# Shaping a minibinder against a Prosthecobacter DUF1353 protein

The target, a DUF1353 domain-containing protein from Prosthecobacter: MTSNLHLLARATQALFATWLLTHCASITPAPTVAFTDHRHAMLHADLEYVDVVTGQKILVPAGFVTDHASIPPSLRRYFEAGGQAYQYPAIIHDWLYWSQITNRAEADRIFAAAMEDCGVGEVKRKAIHAGVRAGGESAWKKNQKEREQGLFKVIPASYRDPRTWPANITWPQFRQHLFDSGVR

The starting design, a 63-residue minibinder: MLEEILKKMTYKEIKQLLDNIEKLVEKGEIDLDPNSPTGIIITAILEFAIENVDKLKKEEKQQ

Folding the sequences together gives this model.
């Protein structure tokens, strides 16, 4: 029975596959907690990204609520079903579209760079980048309007324990609840 | 019809098509209006590229 050599080969393949799945070297990963609306999730820790082109450090703060709304509806499914290679770049893109610490073109460039760091192939990145360049303006303007209205997308630390949230609450309901309680 | 045309394109040709789309987007000449013929066509091209590029890349290397 040569089963020991076959087991070592399988173990080696599993270790290599695990190593390949740990791309995103420029991203410090963070867990998310989903709302019951199946659209919104809260970051439970800071997510850090270092843009290798500019050296800019981007911190997506704990409590940020991500929903992939910065991505045109026709392309969102690739990010909703995608693994880590798509999830973290999408969170970074949502944050830049909300915070607007860059302009939209730079946010879209950073998105493509984060996807490259996470191992997304060139043609997929070009297609997705073209999509957000062509279709991202409405989400950008909507976020600007919401911020001007005093809405927020970062849940304060004292409200981040999901065990304390009202049962079956959606993000829009929870944000309104917090806003009515004086959160800004 | 569009999918049949795209399936005949090489990996390099799809890359060039996407580059041309990006140039038109940056000039403000197209958008992703889901109700316009242009928006429908552009969306279909982007979706095809995302879904099929690995196969096209493999086929091009075998040539």
């Amino acid at each position: 029975m040569t089963s020991n050599l076959h087991l070592l080969a399988r173990a080696t393949q599993a270790l290599f596959a695990t190593w390949l799945l740990t791309h995103c070297a420029s991203i410090t990963p963070a867990p998310t907690v989903a709302f019951t609306d199946h659209r919104h999730a809260m970051l439970h820790a800071d997510l850090e990204y270092v843009d290798v082109v500019t050296g800019q450090k981007i911190l997506v703060p704990a409590g940020f609520v991500t929903d992939h709304a910065s991505i045109p509806p026709s392309l969102r499914r690739y990010f909703e079903a995608g693994g880590q290679a798509y999830q973290y770049p999408a969170i970074i893109h949502d944050w830049l579209y909300w915070s607007q610490i860059t302009n939209r073109a730079e946010a879209d460039r950073i998105f493509a760079a984060a996807m490259e760091d996470c191992g997304v192939g060139e043609v997929k990145r070009k297609a997705i980048h073209a999509g957000v360049r062509a279709g991202g303006e409405s989400a950008w303007k909507k976020n600007q309007k919401e911020r001007e209205q005093g809405l927020f997308k970062v849940i304060p630390a004292s409200y981040r324990d999901p065990r304390t949230w009202p049962a079956n609450i959606t993000w829009p309901q929870f944000r309104q609840h917090l806003f009515d309680s004086g959160v800004r | 019809m569009l999918e049949e045309i795209l399936k005949k394109m090489t990996y390099k040709e799809i890359k060039q098509l996407l580059d041309n789309i990006e140039k038109l987007v940056e000039k403000g000449e197209i958008d992703l209006d889901p109700n316009s013929p242009t928006g429908i066509i552009i969306t279909a091209i982007l979706e095809f590229a995302i879904e099929n590029v690995d196969k096209l890349k493999k086929e091009e290397k075998q040539q």

The site has two parts. A helical stretch of the target from Glu122 to Gly135 presents small and hydrophobic residues, including Val123, Ala127, Ala130 and Ala134, among charged ones such as Lys124, Lys126 and Arg133. Beside it lies a patch running from Pro72 to Tyr78. The binder meets them with its second and third helices and the loop between. Every residue mentioned with a number above 63 belongs to the target.

All structures and binding outcomes here are computed, not measured. Each round makes one mutation in the best design so far, called the reference, and compares the two.

## Round 1. Tryptophan in place of Glu51

Glu51, in the binder's third helix, forms a salt bridge with the target's Arg77, and both hydrogen-bonds to and rests against Tyr78. On this prediction, tryptophan would make binding weaker. It still lies against Tyr78, but both polar links disappear. Although the binder's Glu22 gains a salt bridge with Lys126, an aromatic ring seems a poor exchange for a carboxylate here.

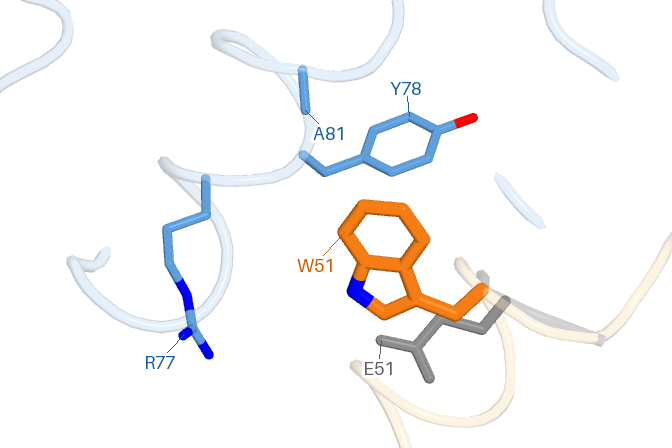
Tryptophan (orange) in place of Glu51 (gray), with the target's Arg77, Tyr78 and Ala81 (blue). In every panel, a dashed line is a polar contact in that particular model; the discussion ignores those that don't recur across predictions.

## Round 2. Alanine in place of Leu46

Leu46, also in the third helix, covers the target's Ala127 and Ala130. Under this mutation, the interface is predicted to become weaker. Alanine reaches only Ala127. Other binder residues gain contacts, but Glu22 loses hold of His129 and Ala130, and Val25 of Ala134. The target's alanines offer little bulk, so the binder probably has to supply it.

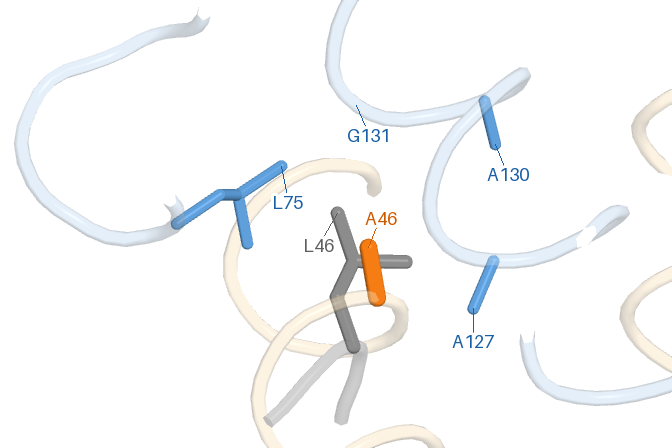
Alanine in place of Leu46, with the target's Leu75, Ala127, Ala130 and Gly131.

## Round 3. Phenylalanine in place of Glu22

Glu22, in the binder's second helix, hydrogen-bonds to the target's His129 and lies against Ala130. Introduced into this binder, phenylalanine is a large predicted setback for binding. The ring touches His129, Ala130 and Arg133 but makes no hydrogen bond. The contacts alone do not explain so large a loss; a broad, rigid ring may fit this space badly.

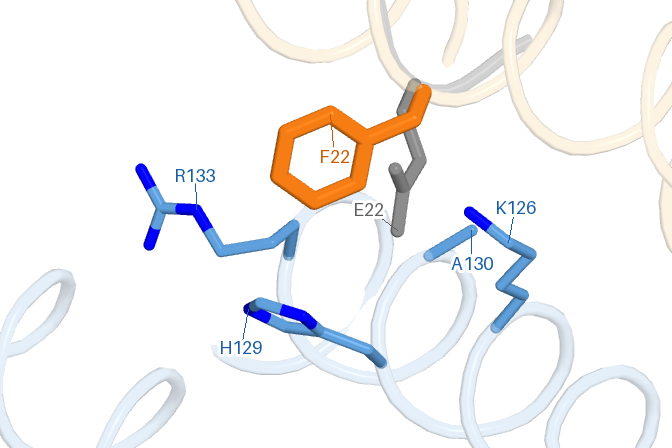
Phenylalanine in place of Glu22, with the target's Lys126, His129, Ala130 and Arg133.

## Round 4. Aspartate in place of Glu51

The reference, still the starting design, has Glu51 engaging the target's Arg77 and Tyr78. Aspartate probably improves binding, by the model's estimate. It keeps the salt bridge, hydrogen bond and packing, while the binder's Glu47 gains a backbone hydrogen bond with Tyr78 and Ile50 reaches Lys124. The same charge on a shorter side chain may let the helix settle closer. The design with Asp51 becomes the reference.

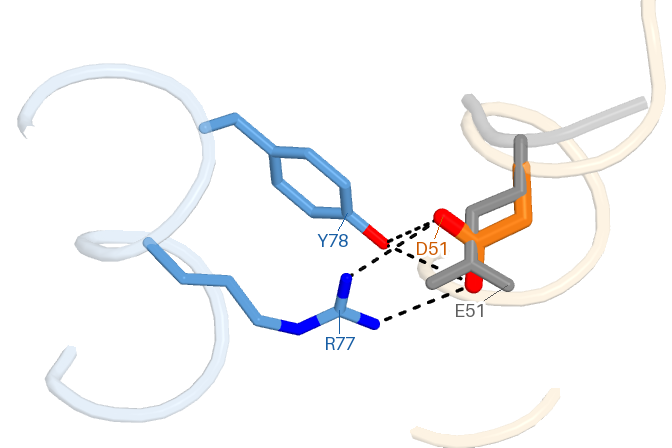
Aspartate in place of Glu51, with the target's Arg77 and Tyr78.

## Round 5. Alanine in place of Leu32

From the binder's loop, Leu32 touches the target's Pro72, Gly131, Ala134 and Gly135. On this prediction, alanine would leave binding about the same. Only the Ala134 contact survives, which suggests that the others contribute little. The reference keeps leucine.

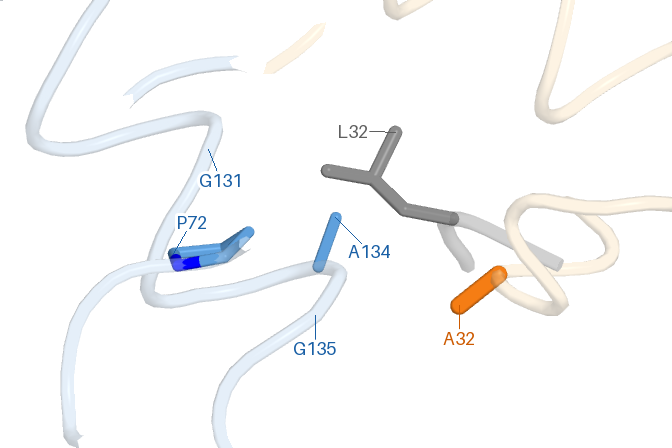
Alanine in place of Leu32, with the target's Pro72, Gly131, Ala134 and Gly135.

## Round 6. Arginine in place of Lys15

Lys15, in the second helix, pairs with the target's Glu122 and leans on Val123. With arginine, the modelled interface becomes neither clearly stronger nor weaker. Both interactions persist, though the binder's Glu22 slips off Ala130. Either long, positive side chain appears to serve, and lysine stays.

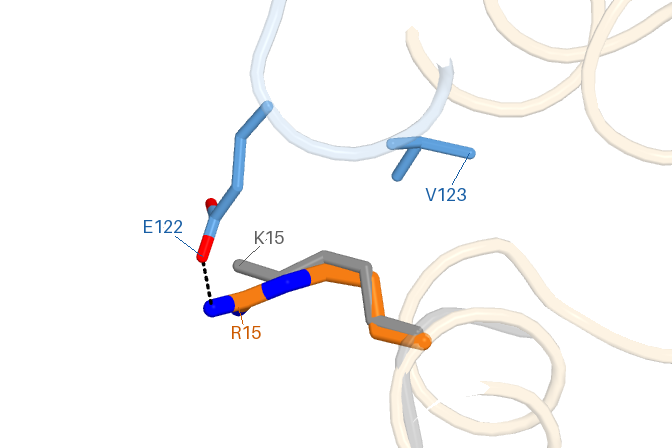
Arginine in place of Lys15, with the target's Glu122 and Val123.

## Round 7. Methionine in place of Asp54

Asp54, in the third helix, forms a salt bridge with the target's Lys124. Methionine here is a large setback for predicted binding. It finds no lasting contact, and the salt bridge between the binder's Glu47 and Arg77 also goes. Losing both charge pairs plausibly loosens this helix from the target.

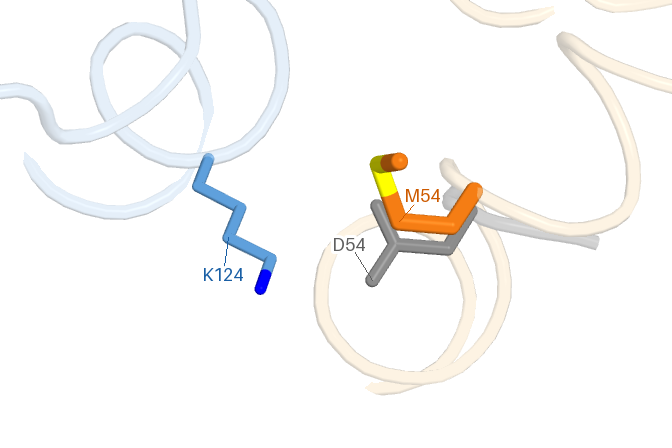
Methionine in place of Asp54, with the target's Lys124.

## Round 8. Asparagine in place of Asp31

Asp31, in the binder's loop, only grazes the target's Ala134. Asparagine probably makes little difference to computed binding. The contact remains marginal, so the negative charge seems dispensable. The reference is unchanged.

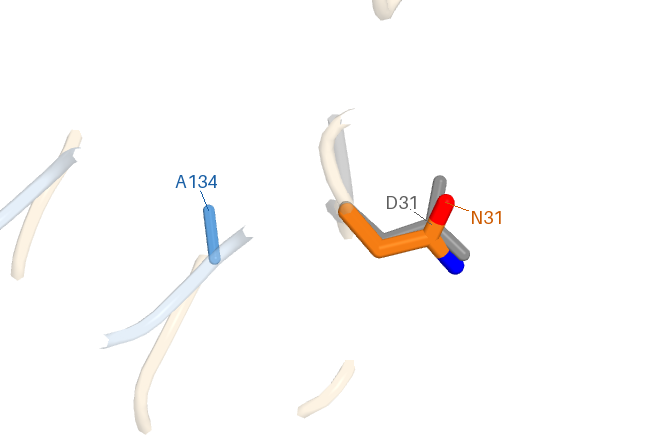
Asparagine in place of Asp31, with the target's Ala134.

## Round 9. Tyrosine in place of Ile14

Ile14, in the second helix, makes slight contact with the target's Val123. On this prediction, tyrosine would make binding much weaker. It has no steady contact with the target, and the binder's Ile50 shifts from Lys124 to Ile128. The large ring may disturb how the binder's helices fit together, though the contacts do not establish this.

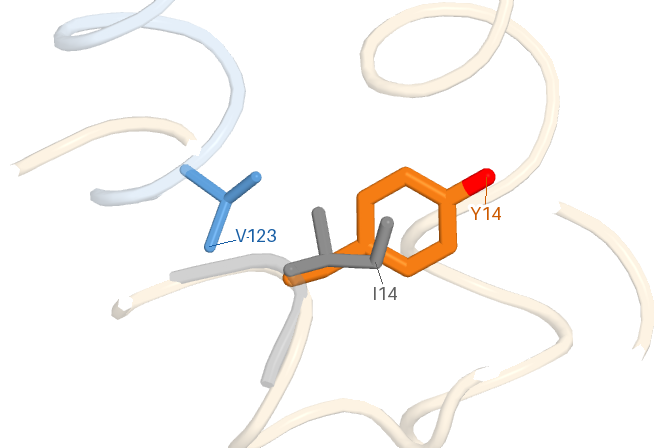
Tyrosine in place of Ile14, with the target's Val123.

## Round 10. Threonine in place of Val53

Val53, in the third helix, sits against the target's Val123 and Lys124. Under this mutation, the interface is expected to stay about as strong. Threonine touches only Val123, while the binder's Ile50 gains Ile128 and Glu22 loses Ala130. Its similar branched shape probably makes it an adequate substitute, but valine stays.

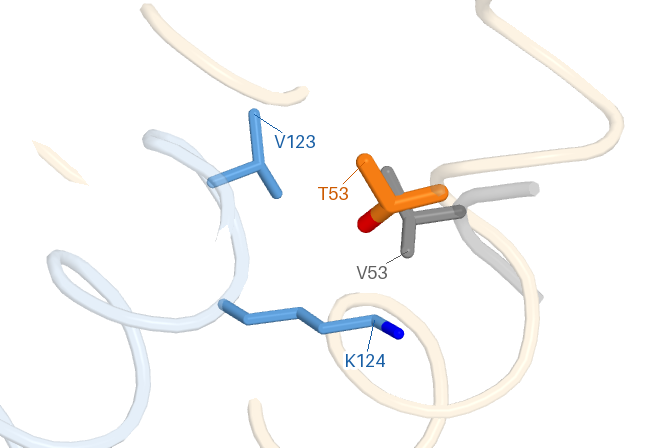
Threonine in place of Val53, with the target's Val123 and Lys124.

## Round 11. Phenylalanine in place of Ile14

The reference retains Ile14, at the fringe of the target's Val123. Introduced here, phenylalanine is a predicted setback for binding. Like tyrosine, it makes no stable target contact, though the penalty is smaller. Since both rings fare poorly, aromatic bulk is the likely problem, perhaps compounded by tyrosine's hydroxyl.

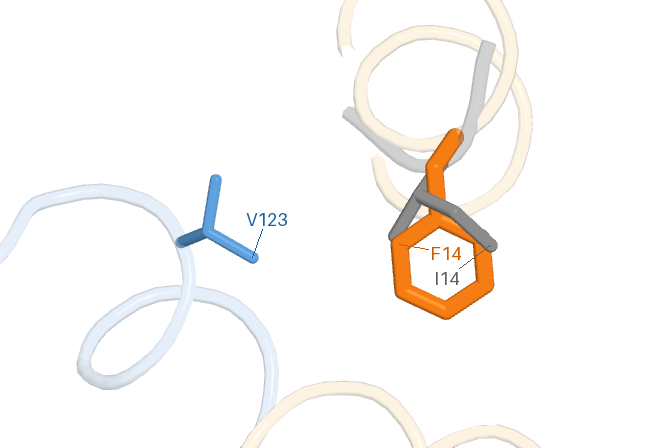
Phenylalanine in place of Ile14, with the target's Val123.

## Round 12. Glutamine in place of Asp31

The loop's Asp31 lies just within reach of the target's Ala134. Glutamine probably has little effect on modelled binding. It too merely brushes Ala134, and the binder's Leu32 loses Gly131. Extra length apparently finds nothing useful, and the mutation is not kept.

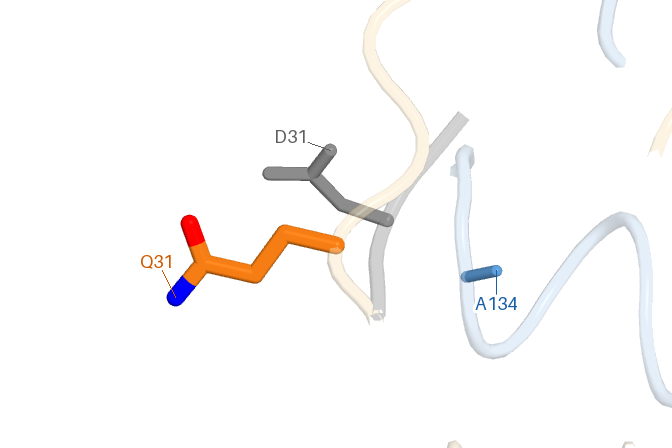
Glutamine in place of Asp31, with the target's Ala134.

## Round 13. Methionine in place of Glu22

In the current reference, Glu22 rests against the target's Lys126 and Ala130, with a salt bridge to Lys126 and a hydrogen bond to His129. On this prediction, methionine would make binding stronger. It gives up both polar links and lies against His129, Ala130 and Arg133, the same residues phenylalanine touched. The difference is plausibly shape: a slender, flexible chain can follow a surface that a rigid ring cannot. The design with Met22 and Asp51 becomes the reference.

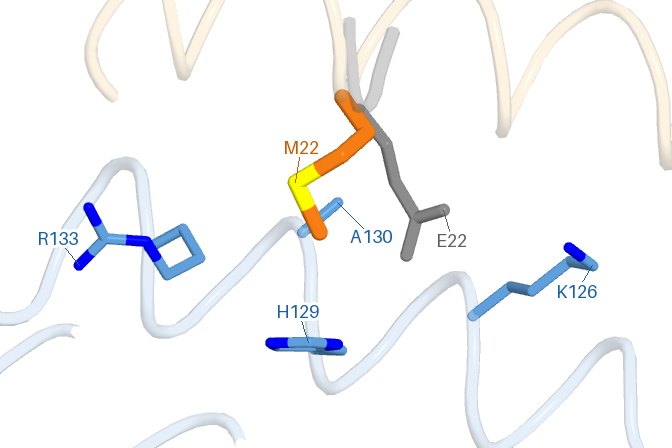
Methionine in place of Glu22, with the target's Lys126, His129, Ala130 and Arg133.

## Round 14. Isoleucine in place of Asn20

Asn20, in the second helix, has no consistent contact with the target. With isoleucine, the computed interface is essentially as strong as before. The new side chain also stays clear of the target, so its hydrophobic surface presumably goes unused. Asparagine stays.

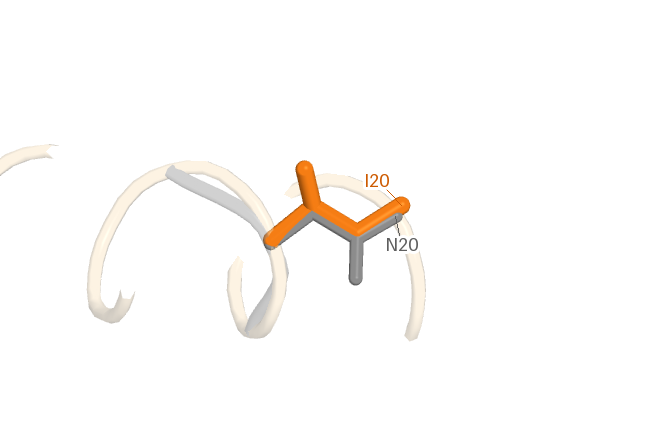
Isoleucine in place of Asn20, with no target residue close enough to be drawn.

## Round 15. Threonine in place of Asp31

Asp31 still skims the target's Ala134. Threonine is a roughly neutral change for predicted binding. Its own contact remains faint, while the binder's Leu32 gains a backbone-to-backbone hydrogen bond with Ala134. That bond evidently adds little, and the reference stands.

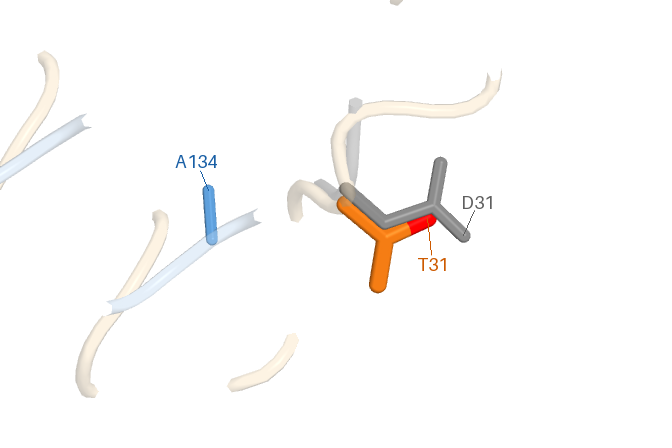
Threonine in place of Asp31, with the target's Ala134.

## Round 16. Leucine in place of Thr43

Thr43, in the third helix, lightly touches the target's Ser74. Leucine probably impairs binding, according to the model. It gets no better hold on Ser74, and the binder's Leu32 loses Pro72. Added bulk may nudge the loop aside, but that lost contact is an incomplete explanation, since alanine at position 32 shed it without clear cost.

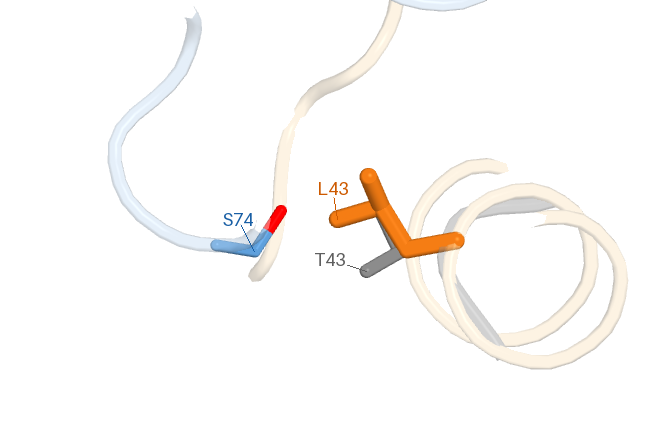
Leucine in place of Thr43, with the target's Ser74.

## The final design

The best design overall comes from round 13: MLEEILKKMTYKEIKQLLDNIMKLVEKGEIDLDPNSPTGIIITAILEFAIDNVDKLKKEEKQQ

It carries aspartate in place of Glu51 and methionine in place of Glu22. It is predicted to bind far better than the starting design, and its interface is modelled with confidence.

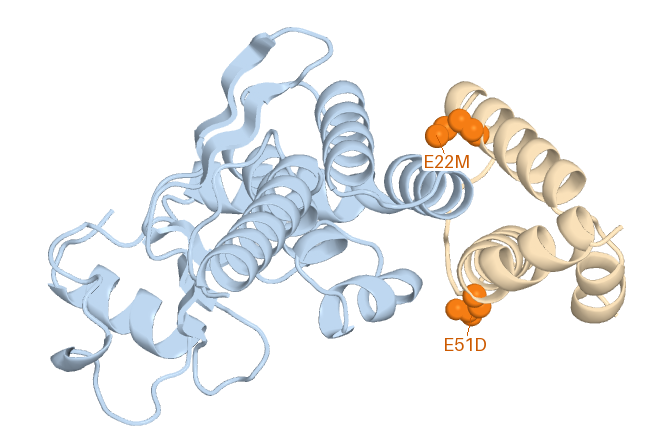
The final complex, with the target pale blue, the binder pale orange and the side chains at positions 22 and 51 as orange spheres.

## What this target wants from a binder

The predictions favor aliphatic packing along the target's helix, bordered by complementary charges. Binder position 46 wants the bulk of leucine near Ala127, and position 22 does best with flexible methionine across His129, Ala130 and Arg133. Tyr11, Leu18, Val25 and Ile50 extend this surface, though their individual contributions are untested.

At the border, the predictions favor a short acid at position 51, facing Arg77 and Tyr78. They also favor keeping Asp54, although its salt bridge with Lys124 is not a steady feature of the final model. Either lysine or arginine suits position 15 opposite Glu122, and the binder's Asp19, Glu26 and Glu47 pair with the target's Lys126, Arg133 and Arg77, respectively.

Binder positions 20, 31, 32 and 53 tolerate the substitutions tried. The changes to avoid, on these predictions, are aromatic rings at 14, 22 and 51, alanine at 46, methionine at 54 and leucine at 43.